The target was the archaeal large ribosomal subunit protein eL30.

Target sequence: MDLNREIRQAVTTGKVILGPEKSLKSLKLGHAKSVILALNCSEAVRADIEHYAKLAGIPIHFYQGDSAELGLACGKPFLVSVMTVLDPGSSNILNIGGT

Starting nanobody, numbered sequentially along the chain: QVQLVESGGGLVQPGGSLRLSCAASGFTSEEWLKLVMGWFRQAPGQGLEAVAAIIVGSGRTYYADSVKGRFTISRDNSKNTLYLQMNSLRAEDTAVYYCAAGPAETVDASDDDEYWGQGTLVTVSS

In silico complex, binder last:
């Protein structure tokens, strides 16, 4: 799987939340299907995301780059430390770690 | 009112060079230093592709694999201007190039926090 391609597809054809506060809200509301974290996501944000993702029973994946690199993968000119997928669209983003 | 204006596009032969500029207005010096800025491109019939980005305050840079070693992003903090030096140009670099800006240090970001220029056409043709 080319993760950058699938991230771009999810952003353009699906529904994603970019940013930690909005992502936490979507996890609490039960709308999220998966979460992707940048490697430099702050410890406090990561702990909160892990807590609510566990409660919601959804997977967390780590993007192998920092928040600037994840932002570029999303096609955005800003830092993205947390990306939450609500609808994968035409992407295979929900199949991270699968065969 | 924030505006991003690109310039420097044009027709160039393969192997040639161009330098793109993006003049930013509407930011204070403090606001400018808190930006991520970048270059994105769109070839005819293609989706938007990230080319390069820079954290304006620190000067840290990022490049797409397709341009690494050929393109250099930089900025001039005294002029609030972003640059893209494009060397060893190839036909596949032909696209409209867009300058873009967004916040470097934010808890959340949205489409309302990003700014885009109008684009400048780069054509690489023999």
């Amino acid at each position: 799987m080319d993760l950058n391609r699938e991230i771009r597809q999810a952003v353009t054809t699906g529904k994603v939340i970019l940013g930690p506060e909005k992502s936490l809200k979507s996890l609490k509301l039960g709308h999220a299907k998966s979460v992707i974290l940048a490697l430099n996501c702050s410890e406090a944000v990561r702990a909160d995301i892990e807590h609510y993702a566990k409660l919601a029973g959804i997977p967390i994946h780590f993007y192998q780059g920092d928040s600037a690199e994840l932002g570029l993968a999303c096609g955005k000119p800003f830092l993205v430390s947390v990306m939450t997928v609500l609808d994968p669209g035409s992407s295979n983003i929900l199949n991270i770690g699968g065969t | 009112q924030v505006q991003l204006v690109e310039s420097g596009g044009g027709l160039v032969q393969p192997g040639g060079s161009l330098r793109l500029s993006c003049a930013a207005s509407g930011f204070t010096s403090e606001e400018w230093l808190k930006l991520v800025m970048g270059w994105f491109r769109q070839a005819p019939g293609q989706g938007l592709e990230a080319v390069a980005a820079i954290i304006v305050g620190s000067g840290r840079t990022y490049y797409a694999d397709s341009v690494k070693g050929r393109f250099t992003i930089s900025r001039d903090n005294s002029k609030n201007t972003l640059y893209l030096q494009m060397n060893s140009l190839r036909a596949e670099d032909t696209a409209v190039y867009y300058c873009a800006a967004g916040p470097a240090e934010t808890v959340d970001a949205s489409d309302d926090d990003e700014y885009w220029g109008q684009g400048t056409l780069v054509t690489v043709s023999s």

Every structure and every effect on binding described here was computed rather than measured.

## Candidate 1

The first substitution was Val107 to Gly in the binder's CDR3 loop, where the valine had rested against target Glu21. The change was predicted to be beneficial, and this candidate became the incumbent, the design on which further substitutions were built and judged. Gly107 only grazed target Pro20, so the gain may have come from giving the loop more room or flexibility.

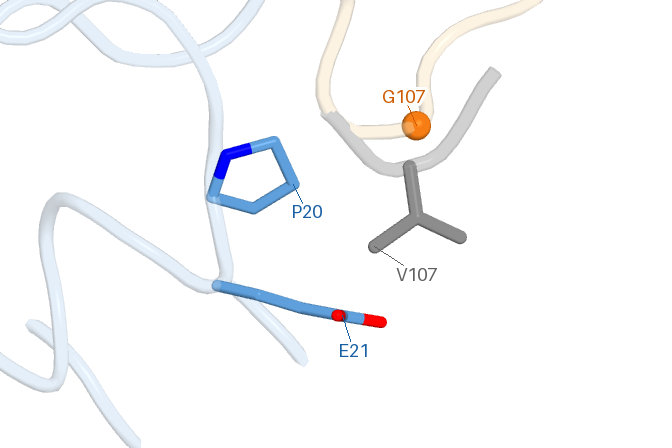
Val107 to Gly, with the old side chain in gray, the new residue in orange, and target Pro20 and Glu21 in blue. The close-ups each come from a single predicted structure, whose polar contacts are dashed; the discussion ignores those that don't recur across predictions.

## Candidate 2

Asp108 to Lys reversed a charge in CDR3. The aspartate had lain along target Gly19 to Lys22 and hydrogen-bonded to the backbone of Glu21 and Lys22, despite the nearby negative charge of Glu21. The candidate underperformed in silico. Lys108 found no lasting contact, suggesting that those hydrogen bonds were worth more than relief from charge repulsion.

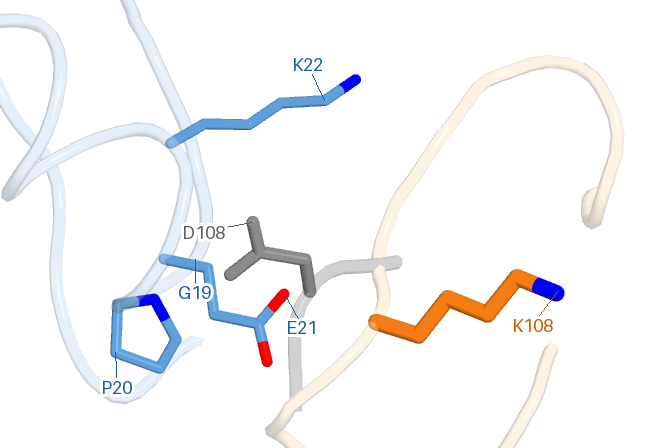
Asp108 to Lys beside target Gly19, Pro20, Glu21 and Lys22.

## Candidate 3

Pro103 to Asp was combined with Gly107 to Val in CDR3. The proline had packed against target Phe78, while the glycine had brushed target Pro20. The pair came out behind in the prediction. Asp103 scarcely reached Phe78, and Val107 only skimmed target Gly19. Lost nonpolar packing and restored bulk could both have contributed.

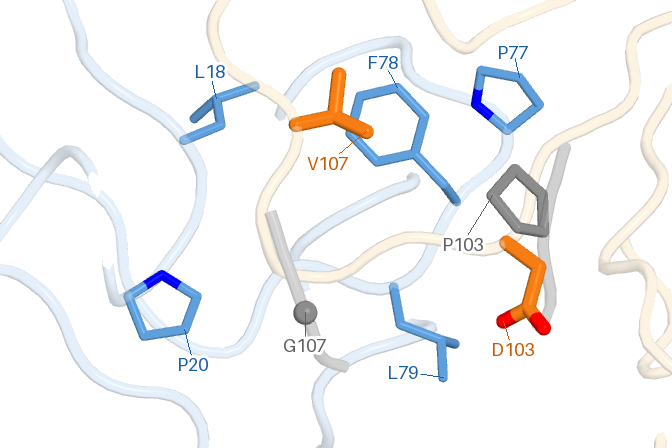
Pro103 to Asp and Gly107 to Val among target Leu18, Pro20, Pro77, Phe78 and Leu79.

## Candidate 4

Ala100 to Phe and Gly107 to Ile enlarged two CDR3 residues, the first seated against target Pro77 and the second just touching target Pro20. The result was expected to be a far weaker binder. No reliable binding pose emerged. An aromatic ring may have been too large for the space beside Pro77, although its effect could not be separated from the isoleucine's.

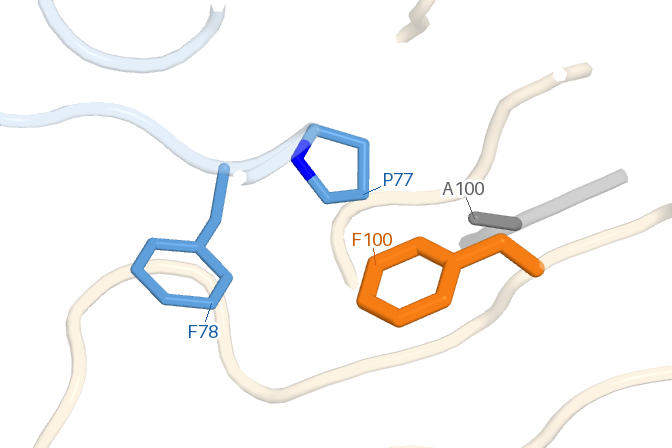
Ala100 to Phe near target Pro77 and Phe78.

## Candidate 5

Ala100 to Asp and Ala101 to Leu altered adjacent CDR3 residues that had met target Pro77, closely and marginally respectively. Together they were predicted to impair binding severely. The complex could not be modelled with confidence, so contacts offered no explanation. Burying a carboxylate against proline would plausibly be costly, as might accommodating the leucine.

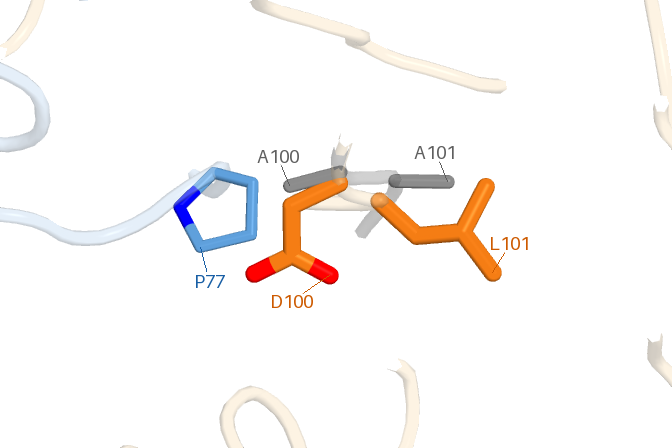
Ala100 to Asp and Ala101 to Leu near target Pro77, with the variant superimposed on the incumbent's pose.

## Candidate 6

Glu105 to Trp and Glu114 to Gln removed two negative charges from CDR3. Glu105 had grazed target Leu79, while Glu114 had formed a salt bridge with target Lys76 and leaned on Pro77 and Phe78. The candidate outperformed the incumbent in silico and replaced it. Gln114 kept the packing without the salt bridge, and Trp105 still only grazed Leu79. These contacts did not explain the gain, though a neutral amide is generally easier to bury than a carboxylate.

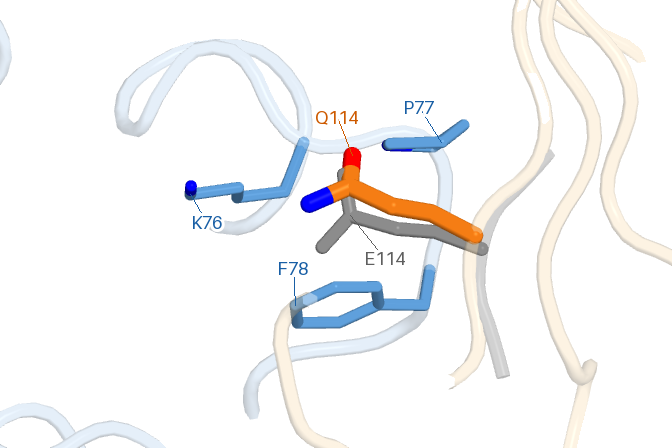
Glu114 to Gln beside target Lys76, Pro77 and Phe78.

## Candidate 7

Gly107 to Ile was now tested alone, at the CDR3 position that lightly touched target Pro20. It was predicted to be deleterious. The isoleucine made only glancing contact with target Gly19, Pro20 and Leu79. Like valine, it branches close to the backbone, and it probably constrained the loop without adding useful packing.

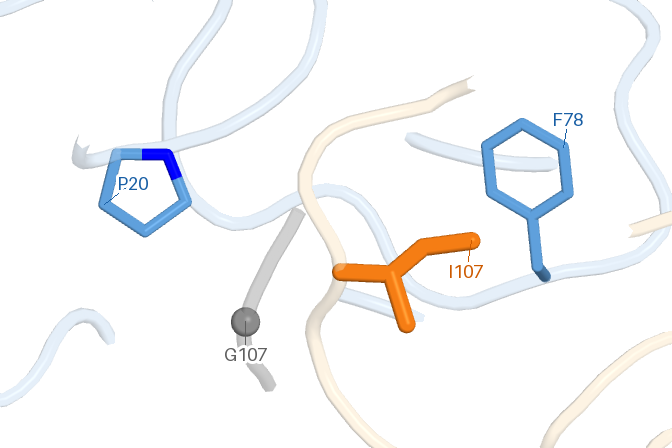
Gly107 to Ile with target Pro20 and Phe78.

## Candidate 8

Gly102 to Ala accompanied Ala109 to Arg in CDR3. Gly102 had shared a backbone hydrogen bond with target Pro77, and Ala109 had rested on target Phe78. The combination was predicted to be neutral, and the incumbent stayed.

Ala102 traded its hydrogen bond for contact with Phe78. Arg109 kept Phe78 and added packing and a backbone hydrogen bond with target Leu18. Elsewhere in the binder, Thr106 gained contact with target Leu79, but Val36 lost its packing against target Pro77 and Phe78, as did Pro103 against Phe78. Gains and losses may have cancelled.

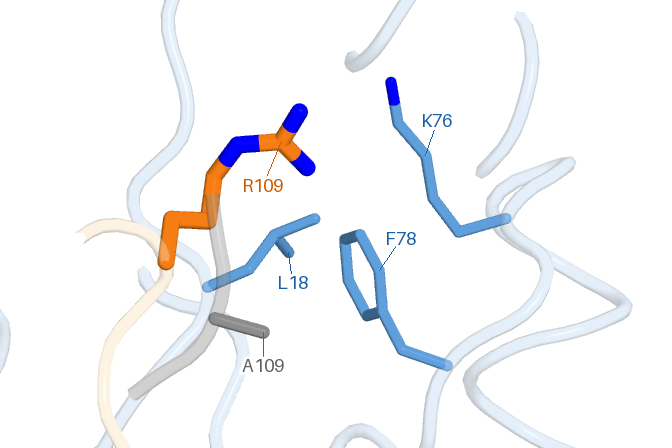
Ala109 to Arg among target Leu18, Lys76 and Phe78.

## Candidate 9

Asp111 to Tyr replaced a CDR3 residue that had formed a salt bridge with target Lys76. This candidate came out far behind in the prediction. The tyrosine lay against the lysine but could not balance its charge. With binder position 114 already neutral, Lys76 had lost its remaining salt bridge, a likely source of the penalty.

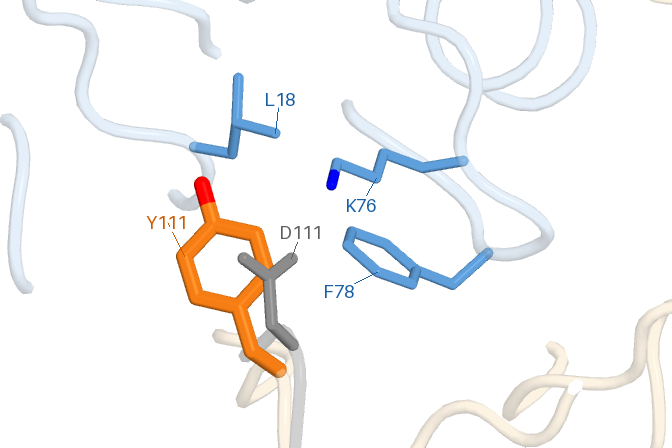
Asp111 to Tyr with target Leu18, Lys76 and Phe78.

## Candidate 10

In CDR2, Arg60 to His changed a salt-bridge partner of target Asp66. Predicted binding was essentially unchanged, and the substitution was not kept. His60 made no persistent contact with the target. The original ion pair apparently contributed little, as often happens when water can solvate the separated charges.

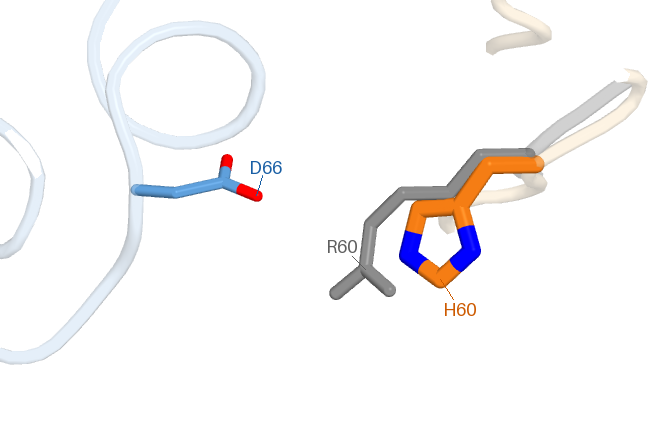
Arg60 to His near target Asp66.

## Candidate 11

Ile55 to Leu in CDR2 was paired with Gly102 to Ser in CDR3. The isoleucine had skimmed target Ala68 and Leu79, and the glycine had hydrogen-bonded to the backbone of target Pro77. The pair was predicted to be strongly deleterious.

Leu55 kept the same faint contacts, whereas Ser102 lost the hydrogen bond and met target Phe78. Binder Val36 lost its packing with target Pro77 and Phe78, and binder Phe40 with target Leu72. As in candidate 8, a side chain at 102 may have displaced the loop, this time without compensation, though Leu55 could have shared the blame.

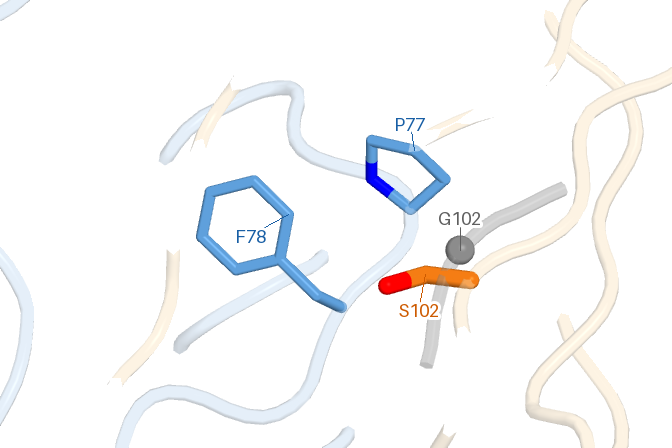
Gly102 to Ser beside target Pro77 and Phe78.

## Candidate 12

Asp111 to Leu put a nonpolar side chain of similar shape in place of the CDR3 partner of target Lys76. The variant was expected to be a weaker binder. Leu111 held no stable target contact. Taken with the tyrosine result, this suggested that the position needed its negative charge.

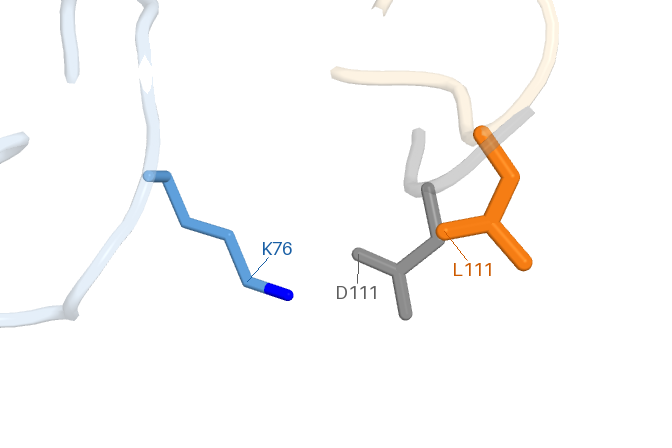
Asp111 to Leu near target Lys76.

## Candidate 13

Ala53 to Lys lengthened a CDR2 side chain that had nestled against target Leu72. It underperformed by a wide margin in silico. Lys53 hydrogen-bonded to the target backbone at Ala68, Lys76 and Phe78 and pressed against Ala68, Leu72 and Pro77. However, the binder lost the Gly102 hydrogen bond, along with packing of Val36 on target Phe78 and of Phe40 on target Leu72. The long, charged side chain probably wedged apart a closely fitted patch.

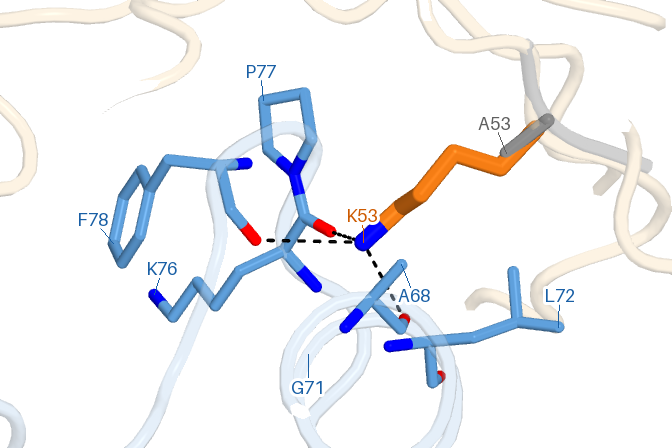
Ala53 to Lys among target Ala68, Gly71, Leu72, Lys76, Pro77 and Phe78.

## Candidate 14

Ala101 to Leu and Pro103 to Ser changed CDR3 residues that had, respectively, brushed target Pro77 and packed against target Phe78. They were predicted to impair binding greatly. Leu101 still hardly reached Pro77, and Ser103 had no consistent partner. Losing the proline's rigidity and nonpolar surface was a plausible cause, but Leu101 had also been present in candidate 5.

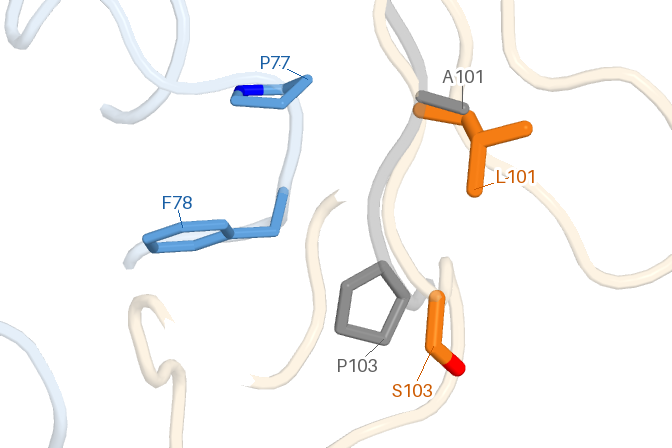
Pro103 to Ser and Ala101 to Leu beside target Pro77 and Phe78.

## Candidate 15

Pro103 to Asp returned, now with Ser110 to Tyr, also in CDR3. The proline had sat on target Phe78, and the serine had lightly touched target Lys22 and Phe78. The candidate fell far behind in the prediction, and no trustworthy pose was found. Every candidate lacking Pro103 had fared poorly, which pointed to a role for its ring, although it was never replaced alone.

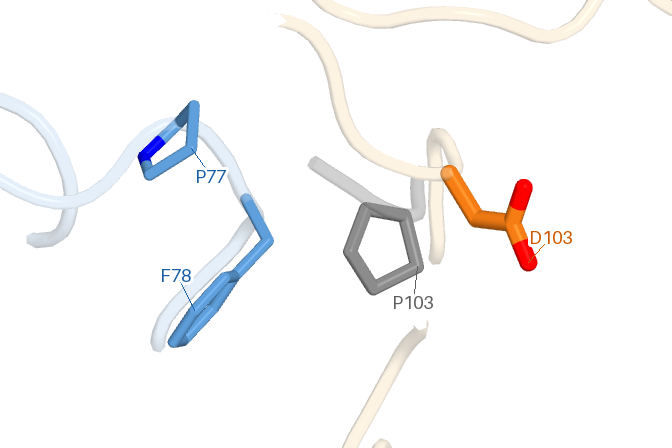
Pro103 to Asp near target Pro77 and Phe78.

## Candidate 16

Tyr62 to Arg placed a positive charge in CDR2, where the tyrosine had hydrogen-bonded to target Asp66 and covered Asp66, Ala68 and Glu69. The variant was expected to be a much weaker binder. Arg62 formed salt bridges with both acidic residues but retained packing only with Glu69. The aromatic ring's fit seemed to matter more here than complementary charge.

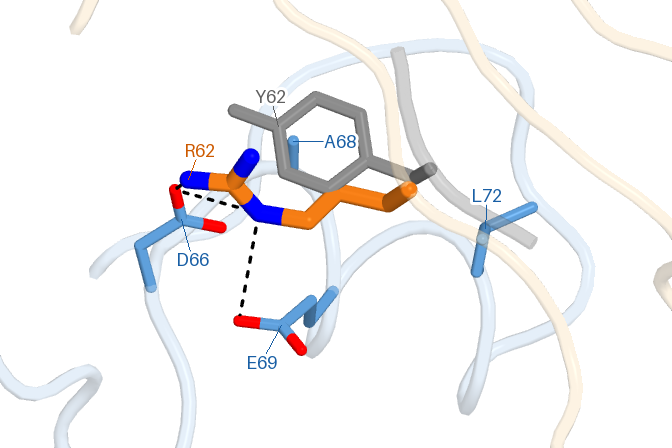
Tyr62 to Arg with target Asp66, Ala68, Glu69 and Leu72.

## Candidate 17

Tyr62 to Val in CDR2 was joined by Ala104 to Leu in CDR3. The tyrosine had engaged target Asp66, Ala68 and Glu69, and the alanine had just reached target Leu79. The pair underperformed heavily in silico.

Val62 packed against target Ala68, Glu69 and Leu72 but lost Asp66. Binder Leu104 and Ile55 settled onto Leu79, and binder Arg60 gained a salt bridge to Glu69. Meanwhile, binder Phe40 and Ala53 lost their hold on Leu72, and binder Pro103 on target Phe78. The new contacts apparently could not repay these losses.

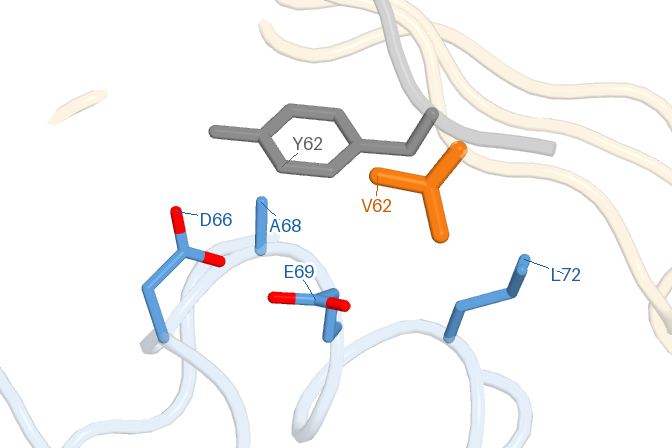
Tyr62 to Val with target Asp66, Ala68, Glu69 and Leu72.

## Candidate 18

Ala109 to Val enlarged a CDR3 residue that had rested on target Phe78. It was predicted to improve binding, and the candidate became the incumbent. Val109 retained Phe78 and added packing and a backbone hydrogen bond with target Leu18, while the backbone of binder Thr106 bonded to target Ser81. Arginine had made the same Leu18 contacts in candidate 8, so a side chain larger than alanine probably helped seat the loop against this target strand.

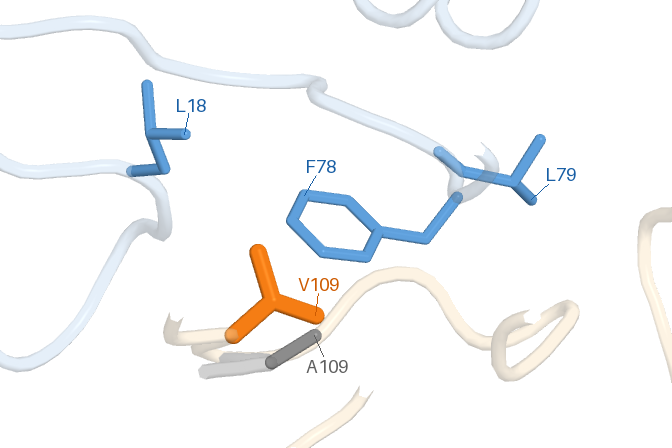
Ala109 to Val beside target Leu18, Phe78 and Leu79.

## Candidate 19

Ala100 to Ile added nonpolar bulk where CDR3 packed against target Pro77. The substitution was predicted to be highly deleterious. Ile100 still met Pro77, but binder Val109 lost its contacts with target Leu18, and binder Thr106 its bond to target Ser81. Extra volume at the loop's base probably shifted residues farther along, consistent with the results for candidates carrying Phe or Asp here.

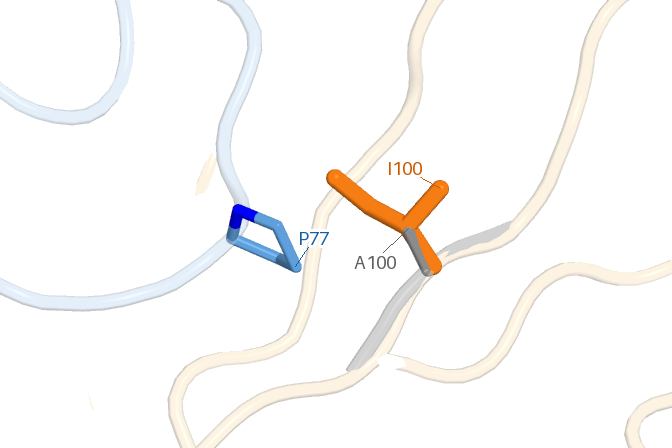
Ala100 to Ile against target Pro77.

## The resulting design

Candidate 18 was the best overall, carrying Glu105 to Trp, Val107 to Gly, Ala109 to Val and Glu114 to Gln. Its interface was modelled with confidence, and it was expected to be a far stronger binder than the starting nanobody.

Final sequence: QVQLVESGGGLVQPGGSLRLSCAASGFTSEEWLKLVMGWFRQAPGQGLEAVAAIIVGSGRTYYADSVKGRFTISRDNSKNTLYLQMNSLRAEDTAVYYCAAGPAWTGDVSDDDQYWGQGTLVTVSS

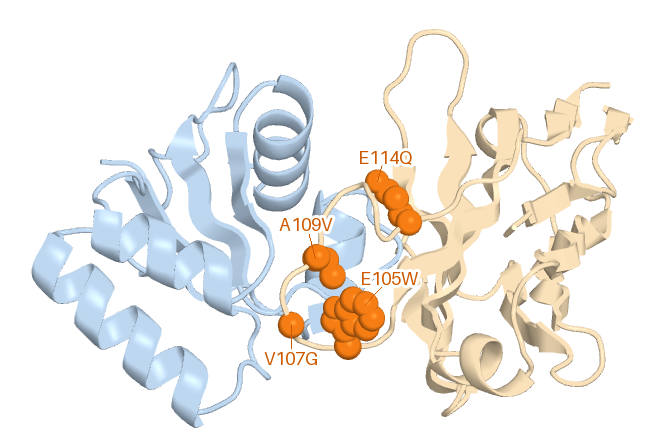
The final complex, with the target in pale blue, the binder in pale orange and side chains that differ from the start as orange spheres.

The predictions favored a close nonpolar fit around target Leu72, Pro77 and Phe78, supplied by binder Val36, Phe40, Ala50, Ala53, Ala100, Pro103 and Trp116. Small residues were preferred at binder positions 53, 100 and 107, and probably at 101 and 102, while valine at 109 usefully spanned target Leu18 and Phe78. Trp105 and Gln114 were favored as a pair.

Around that patch, the predictions favored three polar anchors on the binder: aromatic Tyr62 against target Asp66, Asp108 on the backbone of target Glu21 and Lys22, and Asp111 paired with target Lys76. The salt bridge from binder Arg60 appeared dispensable. The changes to avoid were replacing those anchors, forcing bulk or charge into the small positions, and gaining new contacts at the expense of the central packing.